A minibinder and its variants against Clostridial ZapA

The starting design was a 78-residue helical minibinder that lay with its first and third helices against the cell division protein ZapA from Clostridia.

Target: MNKVTVTIQGANYIMVGEKTDKEILTIANYVNSEMDKLKESAPNLGSLQVSILTSLNLADLLFECSHENESLLKQIDELKEKLGQPNEEIQVRIAELENSLKTKAIEIANSNREIERLNAIISEQASKIDSLSNVTEGNKSQMEDYKAQVQSLQAQLSEMQERAITAEDLSSQWQNKSFNLQLAITDLENQLKTANNTDGIVPAE

Starting design: SDAEKRERQNKAESYRLLEKLIASLSNGDPEQAQQDLEDLQQQAEKIVDPQFEMGVAAVIFALAFAVNELIKEVEAAS

This is the structural model for those sequences.
Amino acid sequence: MNKVTVTIQGANYIMVGEKTDKEILTIANYVNSEMDKLKESAPNLGSLQVSILTSLNLADLLFECSHENESLLKQIDELKEKLGQPNEEIQVRIAELENSLKTKAIEIANSNREIERLNAIISEQASKIDSLSNVTEGNKSQMEDYKAQVQSLQAQLSEMQERAITAEDLSSQWQNKSFNLQLAITDLENQLKTANNTDGIVPAE
Amino acid sequence: SDAEKRERQNKAESYRLLEKLIASLSNGDPEQAQQDLEDLQQQAEKIVDPQFEMGVAAVIFALAFAVNELIKEVEAAS
């Protein structure tokens, strides 16, 4: 009994059986190819819908091939029984059916080779997708860092603007105090002049 | 022959179980779908015809993926 892990649309499955690793992987890759074709032709379908429709398509193929094989075998049996002994017509019919089976086997072999080639491409693209996903996540993280940096700089700007406003207000207060002190000095200077003149002019009494 | 009759019955039962599994997937019943998949896998092991066996294996791969997707959808909705 062989245990083979296969990947169907990104999910892993363990298959146990008598088939070789190559046979099992060929089947798995064929299934993936048919699912991908359906996704391409009907991109609005969800993964579950794609899976079910692919299964129906594969089942239809299996049913059709099984019925065709049964029909051909039935024709062979009927011809053999009808004549009761070998004759030239029956041998020709058998040879035709055998050739048809060989042709279908060749078609299956060719499909399996194409599936193998497509499997290699799929593996390469999956690796590229993983690489791009990592880059995208890194870029996303870097963008969040830049957003945080912008927010920090905006807060610093707001703080500096607040400090500038406070400093300007304080400067204005000191200018006002300076002006008021100048007025007071001028007023005291005028009082001093008046007092000196009064003392010199009017002695009491 | 008895072997041919038995093989025909095994193929017919494989088709029946396949239809049952598709129905349970369409109904959105993950537990029934999982059981139907296991039943189909067991029935498929009885098939001797190599071309039919390969075809059923392909169908089983597609349906196994469908069962997983159904389980994911049910878990995401819970």
């Amino acid at each position: 009994m062989n245990k083979v892990t296969v990947t169907i649309q990104g999910a892993n499955y363990i298959m146990v059986g008598e088939k070789t690793d190559k046979e099992i992987l060929t089947i798995a890759n064929y299934v993936n190819s048919e699912m991908d074709k359906l996704k391409e032709s009907a991109p609005n379908l969800g993964s579950l819908q794609v899976s079910i429709l692919t299964s129906l398509n594969l089942a239809d193929l299996l049913f059709e091939c099984s019925h065709e094989n049964e029909s051909l075998l039935k024709q062979i049996d009927e011809l053999k029984e009808k004549l009761g002994q070998p004759n030239e017509e029956i041998q020709v019919r058998i040879a035709e059916l055998e050739n048809s089976l060989k042709t279908k086997a060749i078609e299956i072999a060719n499909s399996n080779r194409e599936i193998e080639r497509l499997n290699a491409i799929i593996s390469e693209q999956a690796s590229k997708i993983d690489s791009l996903s990592n880059v995208t996540e890194g870029n996303k993280s870097q963008m969040e860092d830049y957003k945080a940096q912008v927010q920090s700089l905006q807060a610093q700007l707001s703080e500096m603007q607040e400090r500038a406003i406070t400093a300007e207000d304080l400067s204005s207060q000191w200018q006002n105090k300076s002006f008021n002190l100048q007025l007071a000095i001028t007023d005291l200077e005028n009082q001093l002049k008046t007092a000196n003149n009064t003392d010199g002019i009017v002695p009491a009494e | 022959s008895d072997a041919e009759k038995r093989e025909r019955q095994n193929k017919a039962e494989s088709y029946r179980l396949l239809e049952k599994l598709i129905a349970s997937l369409s109904n959105g019943d993950p537990e029934q779908a999982q059981q139907d998949l296991e039943d189909l896998q067991q029935q498929a092991e009885k098939i001797v015809d190599p071309q039919f066996e390969m075809g059923v294996a392909a169908v089983i791969f597609a349906l196994a993926f469908a069962v997983n997707e159904l389980i994911k959808e049910v878990e995401a909705a819970s």

Every structure and effect described here was computed, and none was measured.

Helix 1 of the binder followed the target helix running from I52 to F63. Helix 3 lay along the same stretch and also reached across to the target's strand residues V6, I8, Y13 and M15, and to a second helix carrying I27, V31 and M35. Each mutant was built on, and compared with, the best design so far, called the reference.

The first mutant was F65→L, in helix 3. The phenylalanine had touched target I8, Q9, A11 and M35, with a backbone hydrogen bond to Y13. Following this mutation, the target was predicted to be bound less well than by the starting design. The mutant could not be placed reliably, so the structural cause remained unclear.

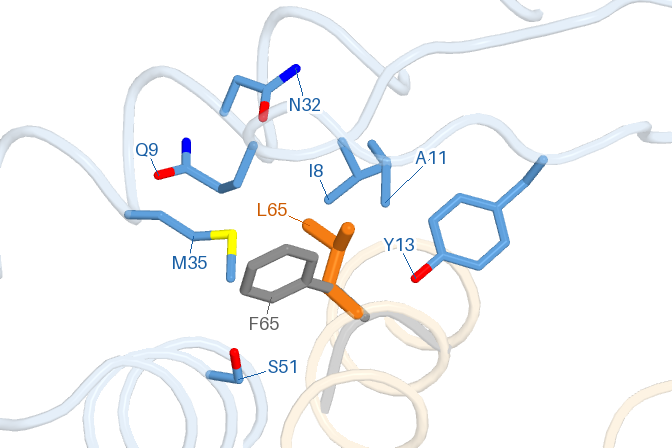
F65→L overlaid on the reference pose near target I8, Y13 and M35, with the old side chain gray, the new one orange and target residues blue. Each close-up shows one of several predicted models, with close polar atoms joined by dashes; the text goes by what most predictions agree on, which may be fewer bonds.

In S26→L + E53→S, the helix 1 serine had made no consistent contact, while the helix 3 glutamate had formed a salt bridge with target K19. The pair was expected to strengthen the complex, and it became the reference. L26 now rested on target I52, and S53 hydrogen-bonded to K19. The leucine may have extended the hydrophobic face while serine kept the lysine partnered, but their contributions could not be separated.

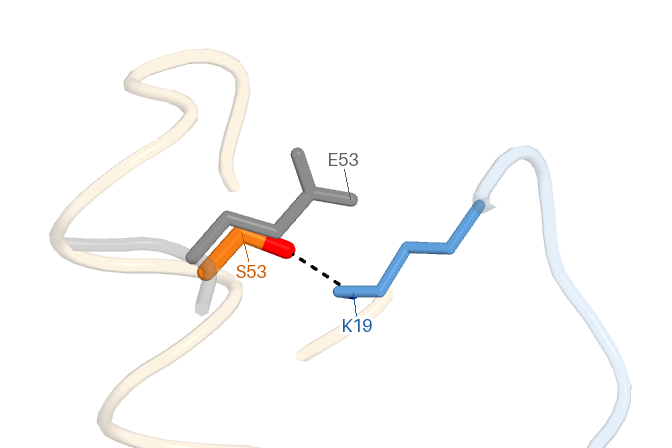
E53→S beside target K19.

F52→I + A58→L altered helix 3, where F52 had lain against target L62 and S66, and A58 had grazed target I27, V31 and L58. Grafting the pair onto the reference greatly loosened its predicted grip, and no dependable pose emerged. Leucine may have been too large for the space between the target helices, though losing the aromatic ring could also have mattered.

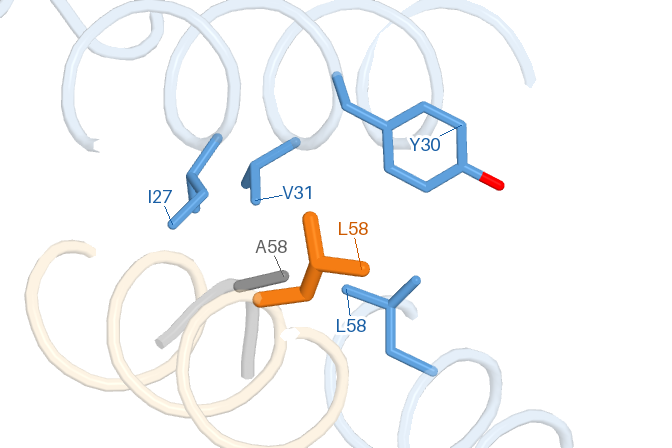
A58→L among target I27, Y30, V31 and L58.

L63→N replaced a helix 3 leucine that had rested on target S55. The computed verdict was that it destabilized binding. The asparagine hydrogen-bonded to S55, and binder Y15 to the backbone of target F63, but binder V59 lost target A59 and binder N68 lost its bond to target Y13. The new bonds probably did not repay the cost of taking an amide out of water.

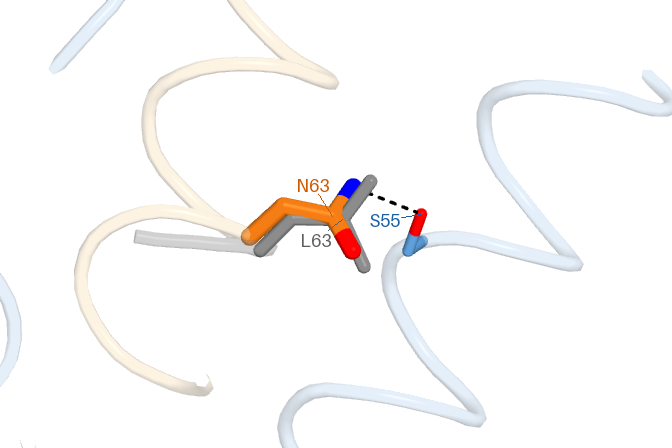
L63→N beside target S55.

F61→L changed a helix 3 residue wedged between target strand residues V6, I8 and M15 and helical residues I27, A28 and V31. Predicted binding improved, and the mutation was carried forward. Leucine kept most of those neighbours, exchanging I27 for Y13. Binder M54 gained target E23, while binder F65 lost target A11 and its backbone bond to Y13. A smaller, more flexible side chain may have fitted this hydrophobic pocket more comfortably.

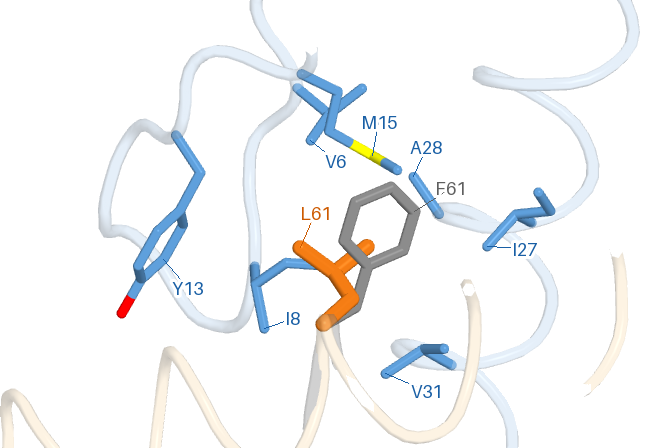
F61→L among target V6, I8, Y13, M15, I27, A28 and V31.

In L25→T + A57→F, the helix 1 leucine had contacted target I52, and the helix 3 alanine had only brushed target M15, K19 and I27. After these mutations, the target was expected to be held more weakly than by the reference. T25 still touched I52, and F57 pressed against the alanine's neighbours. Binder Y15 gained a hydrogen bond to target S66, but M54 lost target K19 and E23, and L61 lost target V6. The ring may have displaced useful packing, or threonine may have covered I52 less well.

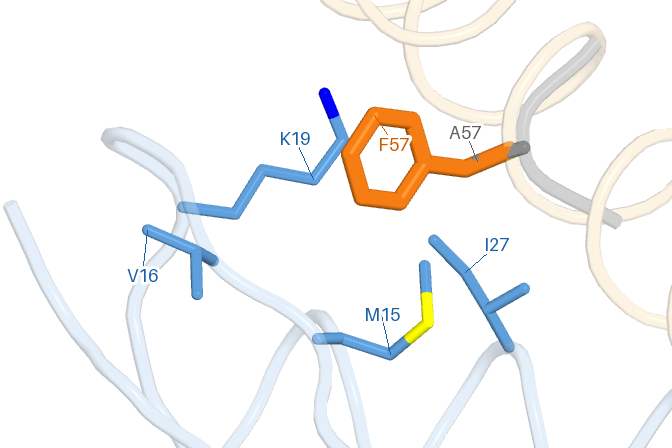
A57→F near target M15, K19 and I27.

Y15→L + A62→S replaced a helix 1 tyrosine lying on target F63 and a helix 3 alanine lying on target S55. Adding them to the reference left its modelled grip about the same, and neither was kept. L15 touched target L62 and F63. S62 hydrogen-bonded to the side chain of target S55 and the backbone of S51 and S55, and binder L63 gained a backbone bond to S55. These bonds may merely have replaced ones to water.

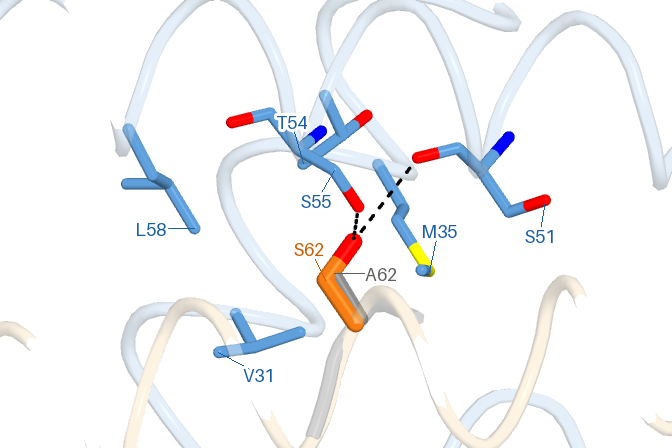
A62→S near target S51, T54, S55 and L58.

A64→H + A66→N enlarged two helix 3 alanines, the first of which had sat against target Y13 while the second skimmed target L48, S51 and I52. The pair was expected to weaken the complex severely, and the binder's position became uncertain. Larger polar groups plausibly kept the helix from approaching closely, although either mutation could have been responsible.

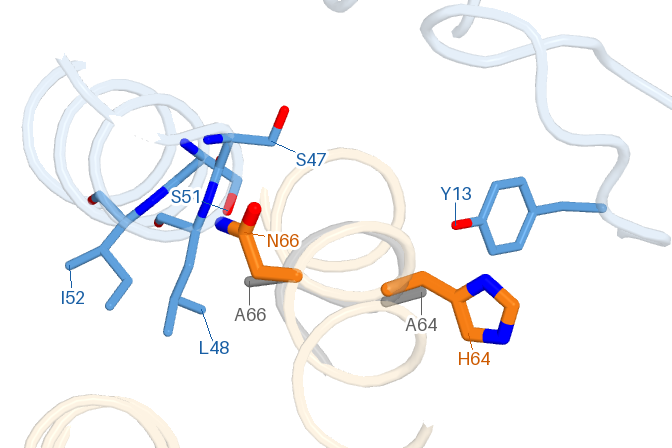
A64→H + A66→N overlaid on the reference pose near target Y13, L48, S51 and I52.

A66→Y + E69→I changed the same alanine beside target L48, S51 and I52, together with a glutamate that had leaned on target S47 and L48. The prediction judged this strongly destabilizing. Y66 took up S47 and L48, while I69 scarcely reached S47. Binder A62 and L63 found new contacts, but L18, I22 and L25 in helix 1 came away from target A59, L56 and I52, respectively. That suggested the binder had tilted, perhaps levered by the tyrosine.

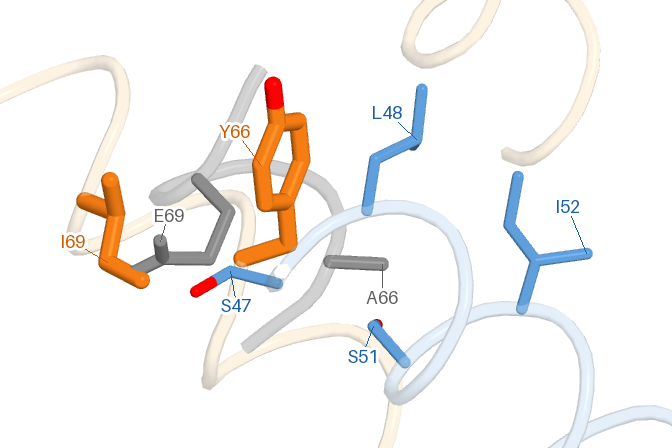
A66→Y + E69→I near target S47, L48, S51 and I52.

In Y15→H + L63→F, the tyrosine had touched target F63 and the leucine target S55. Predicted binding held roughly steady, and the reference stayed. Both new rings kept those partners, binder residues 62 and 63 gained backbone bonds to S55, V59 reached target L62, and E69 hydrogen-bonded to target S47. Binder position 63 seemed to accept a larger hydrophobic group more readily than an amide.

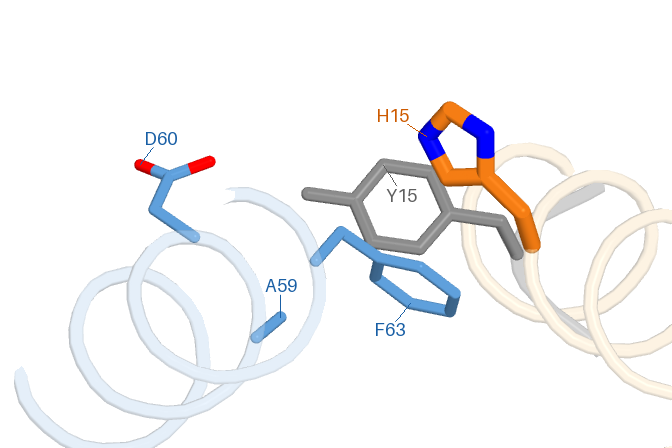
Y15→H near target A59, D60 and F63.

F65→W enlarged a ring that by then sat among target I8, Q9, Y13, M35, S47 and S51. Following the mutation, the target was predicted to be bound far less well than by the reference. There was no trustworthy pose to inspect, but the indole was probably too bulky for such an enclosed site.

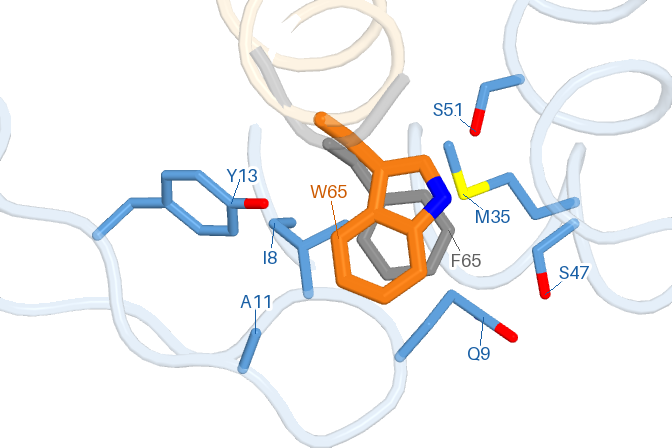
F65→W among target I8, Q9, Y13, M35, S47 and S51.

Y15→K put a flexible, positively charged side chain where tyrosine had met target F63. It was expected to strengthen the complex, and it joined the reference. Lysine kept that contact, binder F52 also reached target F63, and binder L63 gained a backbone bond to target S55. Lysine can lay its methylene groups on an aromatic ring while leaving its charge solvated, which may have suited this site.

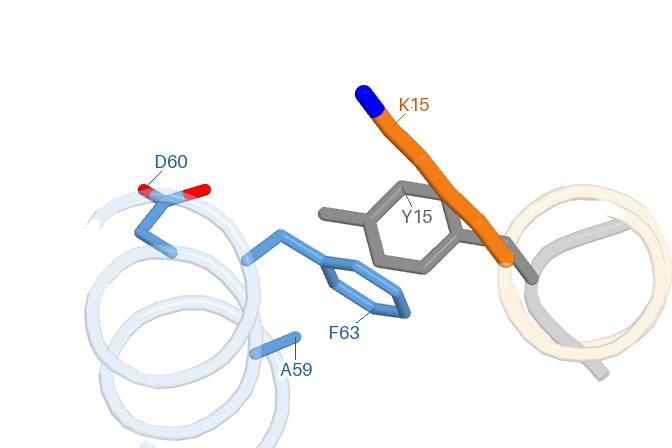
Y15→K near target A59, D60 and F63.

K15→L then removed the charge from that residue on target F63. Introducing it into the reference sharply loosened the predicted grip, so lysine stayed. Leucine still touched F63, and the contacts did not explain the drop. Charge may have mattered, but leucine had been about level with tyrosine when paired with A62→S, so the surrounding sequence may have mattered too.

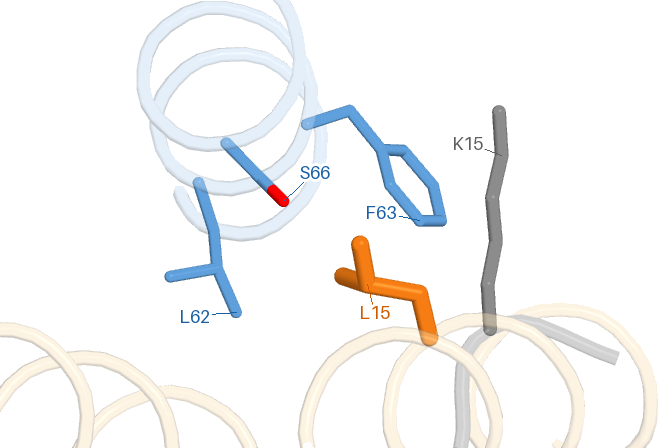
K15→L near target L62, F63 and S66.

In L18→I + V59→I, the helix 1 leucine had touched target A59, and the helix 3 valine target L58 and A59. The computed verdict was roughly neutral, and the pair was not retained. I18 switched to target F63, while I59 added target L62. Both sites apparently tolerated a modest change of aliphatic shape.

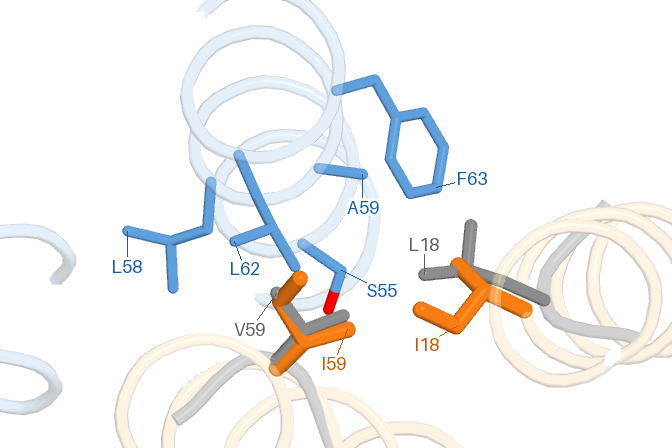
L18→I + V59→I near target L58, A59, L62 and F63.

F52→V + M54→R changed the early part of helix 3, where the phenylalanine had covered target L62, F63 and S66, and the methionine target K19, E23 and I27. Modelled binding worsened greatly. V52 retained only L62 and R54 only I27. Binder A57 gained target I27, but N68 lost its hydrogen bond to target Y13. Thinner packing against both target helices was a likely cause.

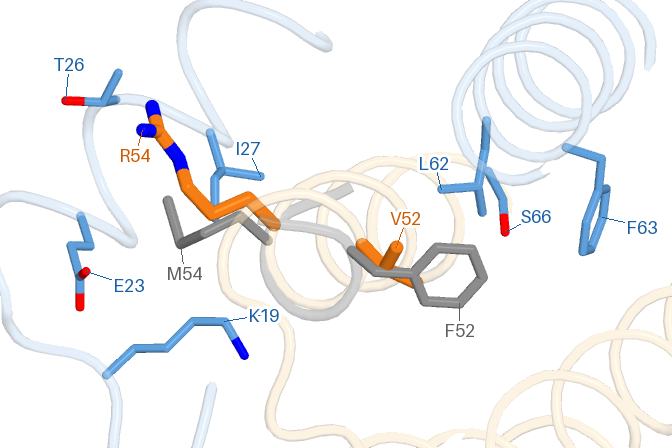
F52→V + M54→R near target K19, E23, I27, L62, F63 and S66.

L18→I + F65→V replaced the leucine on target A59 and the phenylalanine among target I8, Q9, Y13, M35, S47 and S51. With these mutations, the target was predicted to be bound better than by the reference, and both were kept. I18 again moved to target F63, and V65 retained I8, Y13, M35 and S51. Binder K15 hydrogen-bonded to target S66, A57 reached target K19, and E19 gained target F63 as F52 left it. Valine may have let helix 3 settle, but size alone could not explain this, since leucine had fared worse than phenylalanine in the starting design. Neither mutation was tested alone.

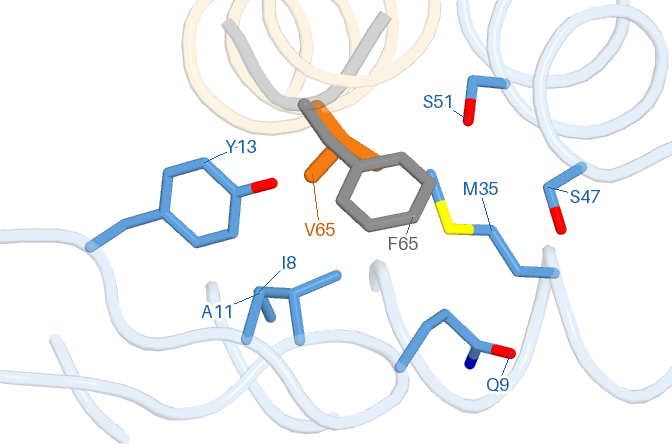
F65→V among target I8, Y13, M35 and S51.

That mutant was the best overall, with predicted binding far better than the starting design's. It carried Y15→K + L18→I + S26→L + E53→S + F61→L + F65→V.

Final design: SDAEKRERQNKAESKRLIEKLIASLLNGDPEQAQQDLEDLQQQAEKIVDPQFSMGVAAVILALAVAVNELIKEVEAAS

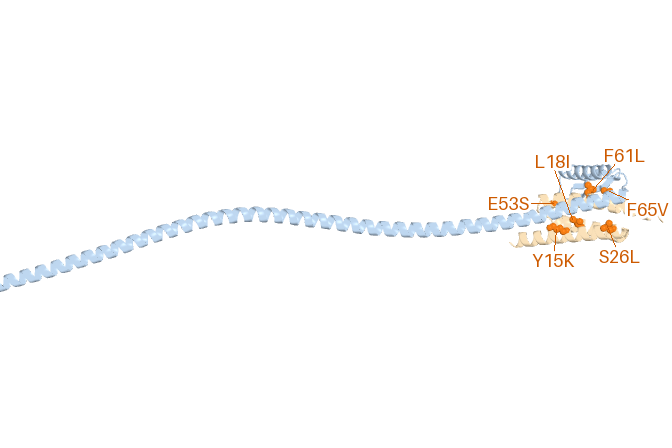
The final complex, with the target pale blue, the binder pale orange and side chains that differ from the start as orange spheres.

For this target, the predictions favored a largely hydrophobic face with closely matched side-chain sizes. On binder helix 3, that meant leucine at 61 in the pocket between the target's strands and helix, valine at 65 when accompanied by isoleucine at 18, and a hydrophobic residue at 63. The best design also kept F52 and M54 against the target helices and alanines at 57, 58, 64 and 66, with S53 and N68 hydrogen-bonding to target K19 and Y13. On helix 1, the predictions favored lysine at 15 beside target F63, followed by aliphatic residues at 18, 22, 25 and 26 along target F63, L56 and I52.

They argued against leucine in place of the binder's K15, asparagine at 63, and leucine or tryptophan at 65. On the evidence of paired mutations only, they also disfavored enlarging those alanines or trading F52 and M54 for valine and arginine. Extra hydrogen bonds around target S55 did not reliably improve predicted binding, so a close fit appeared to matter more there than added polarity.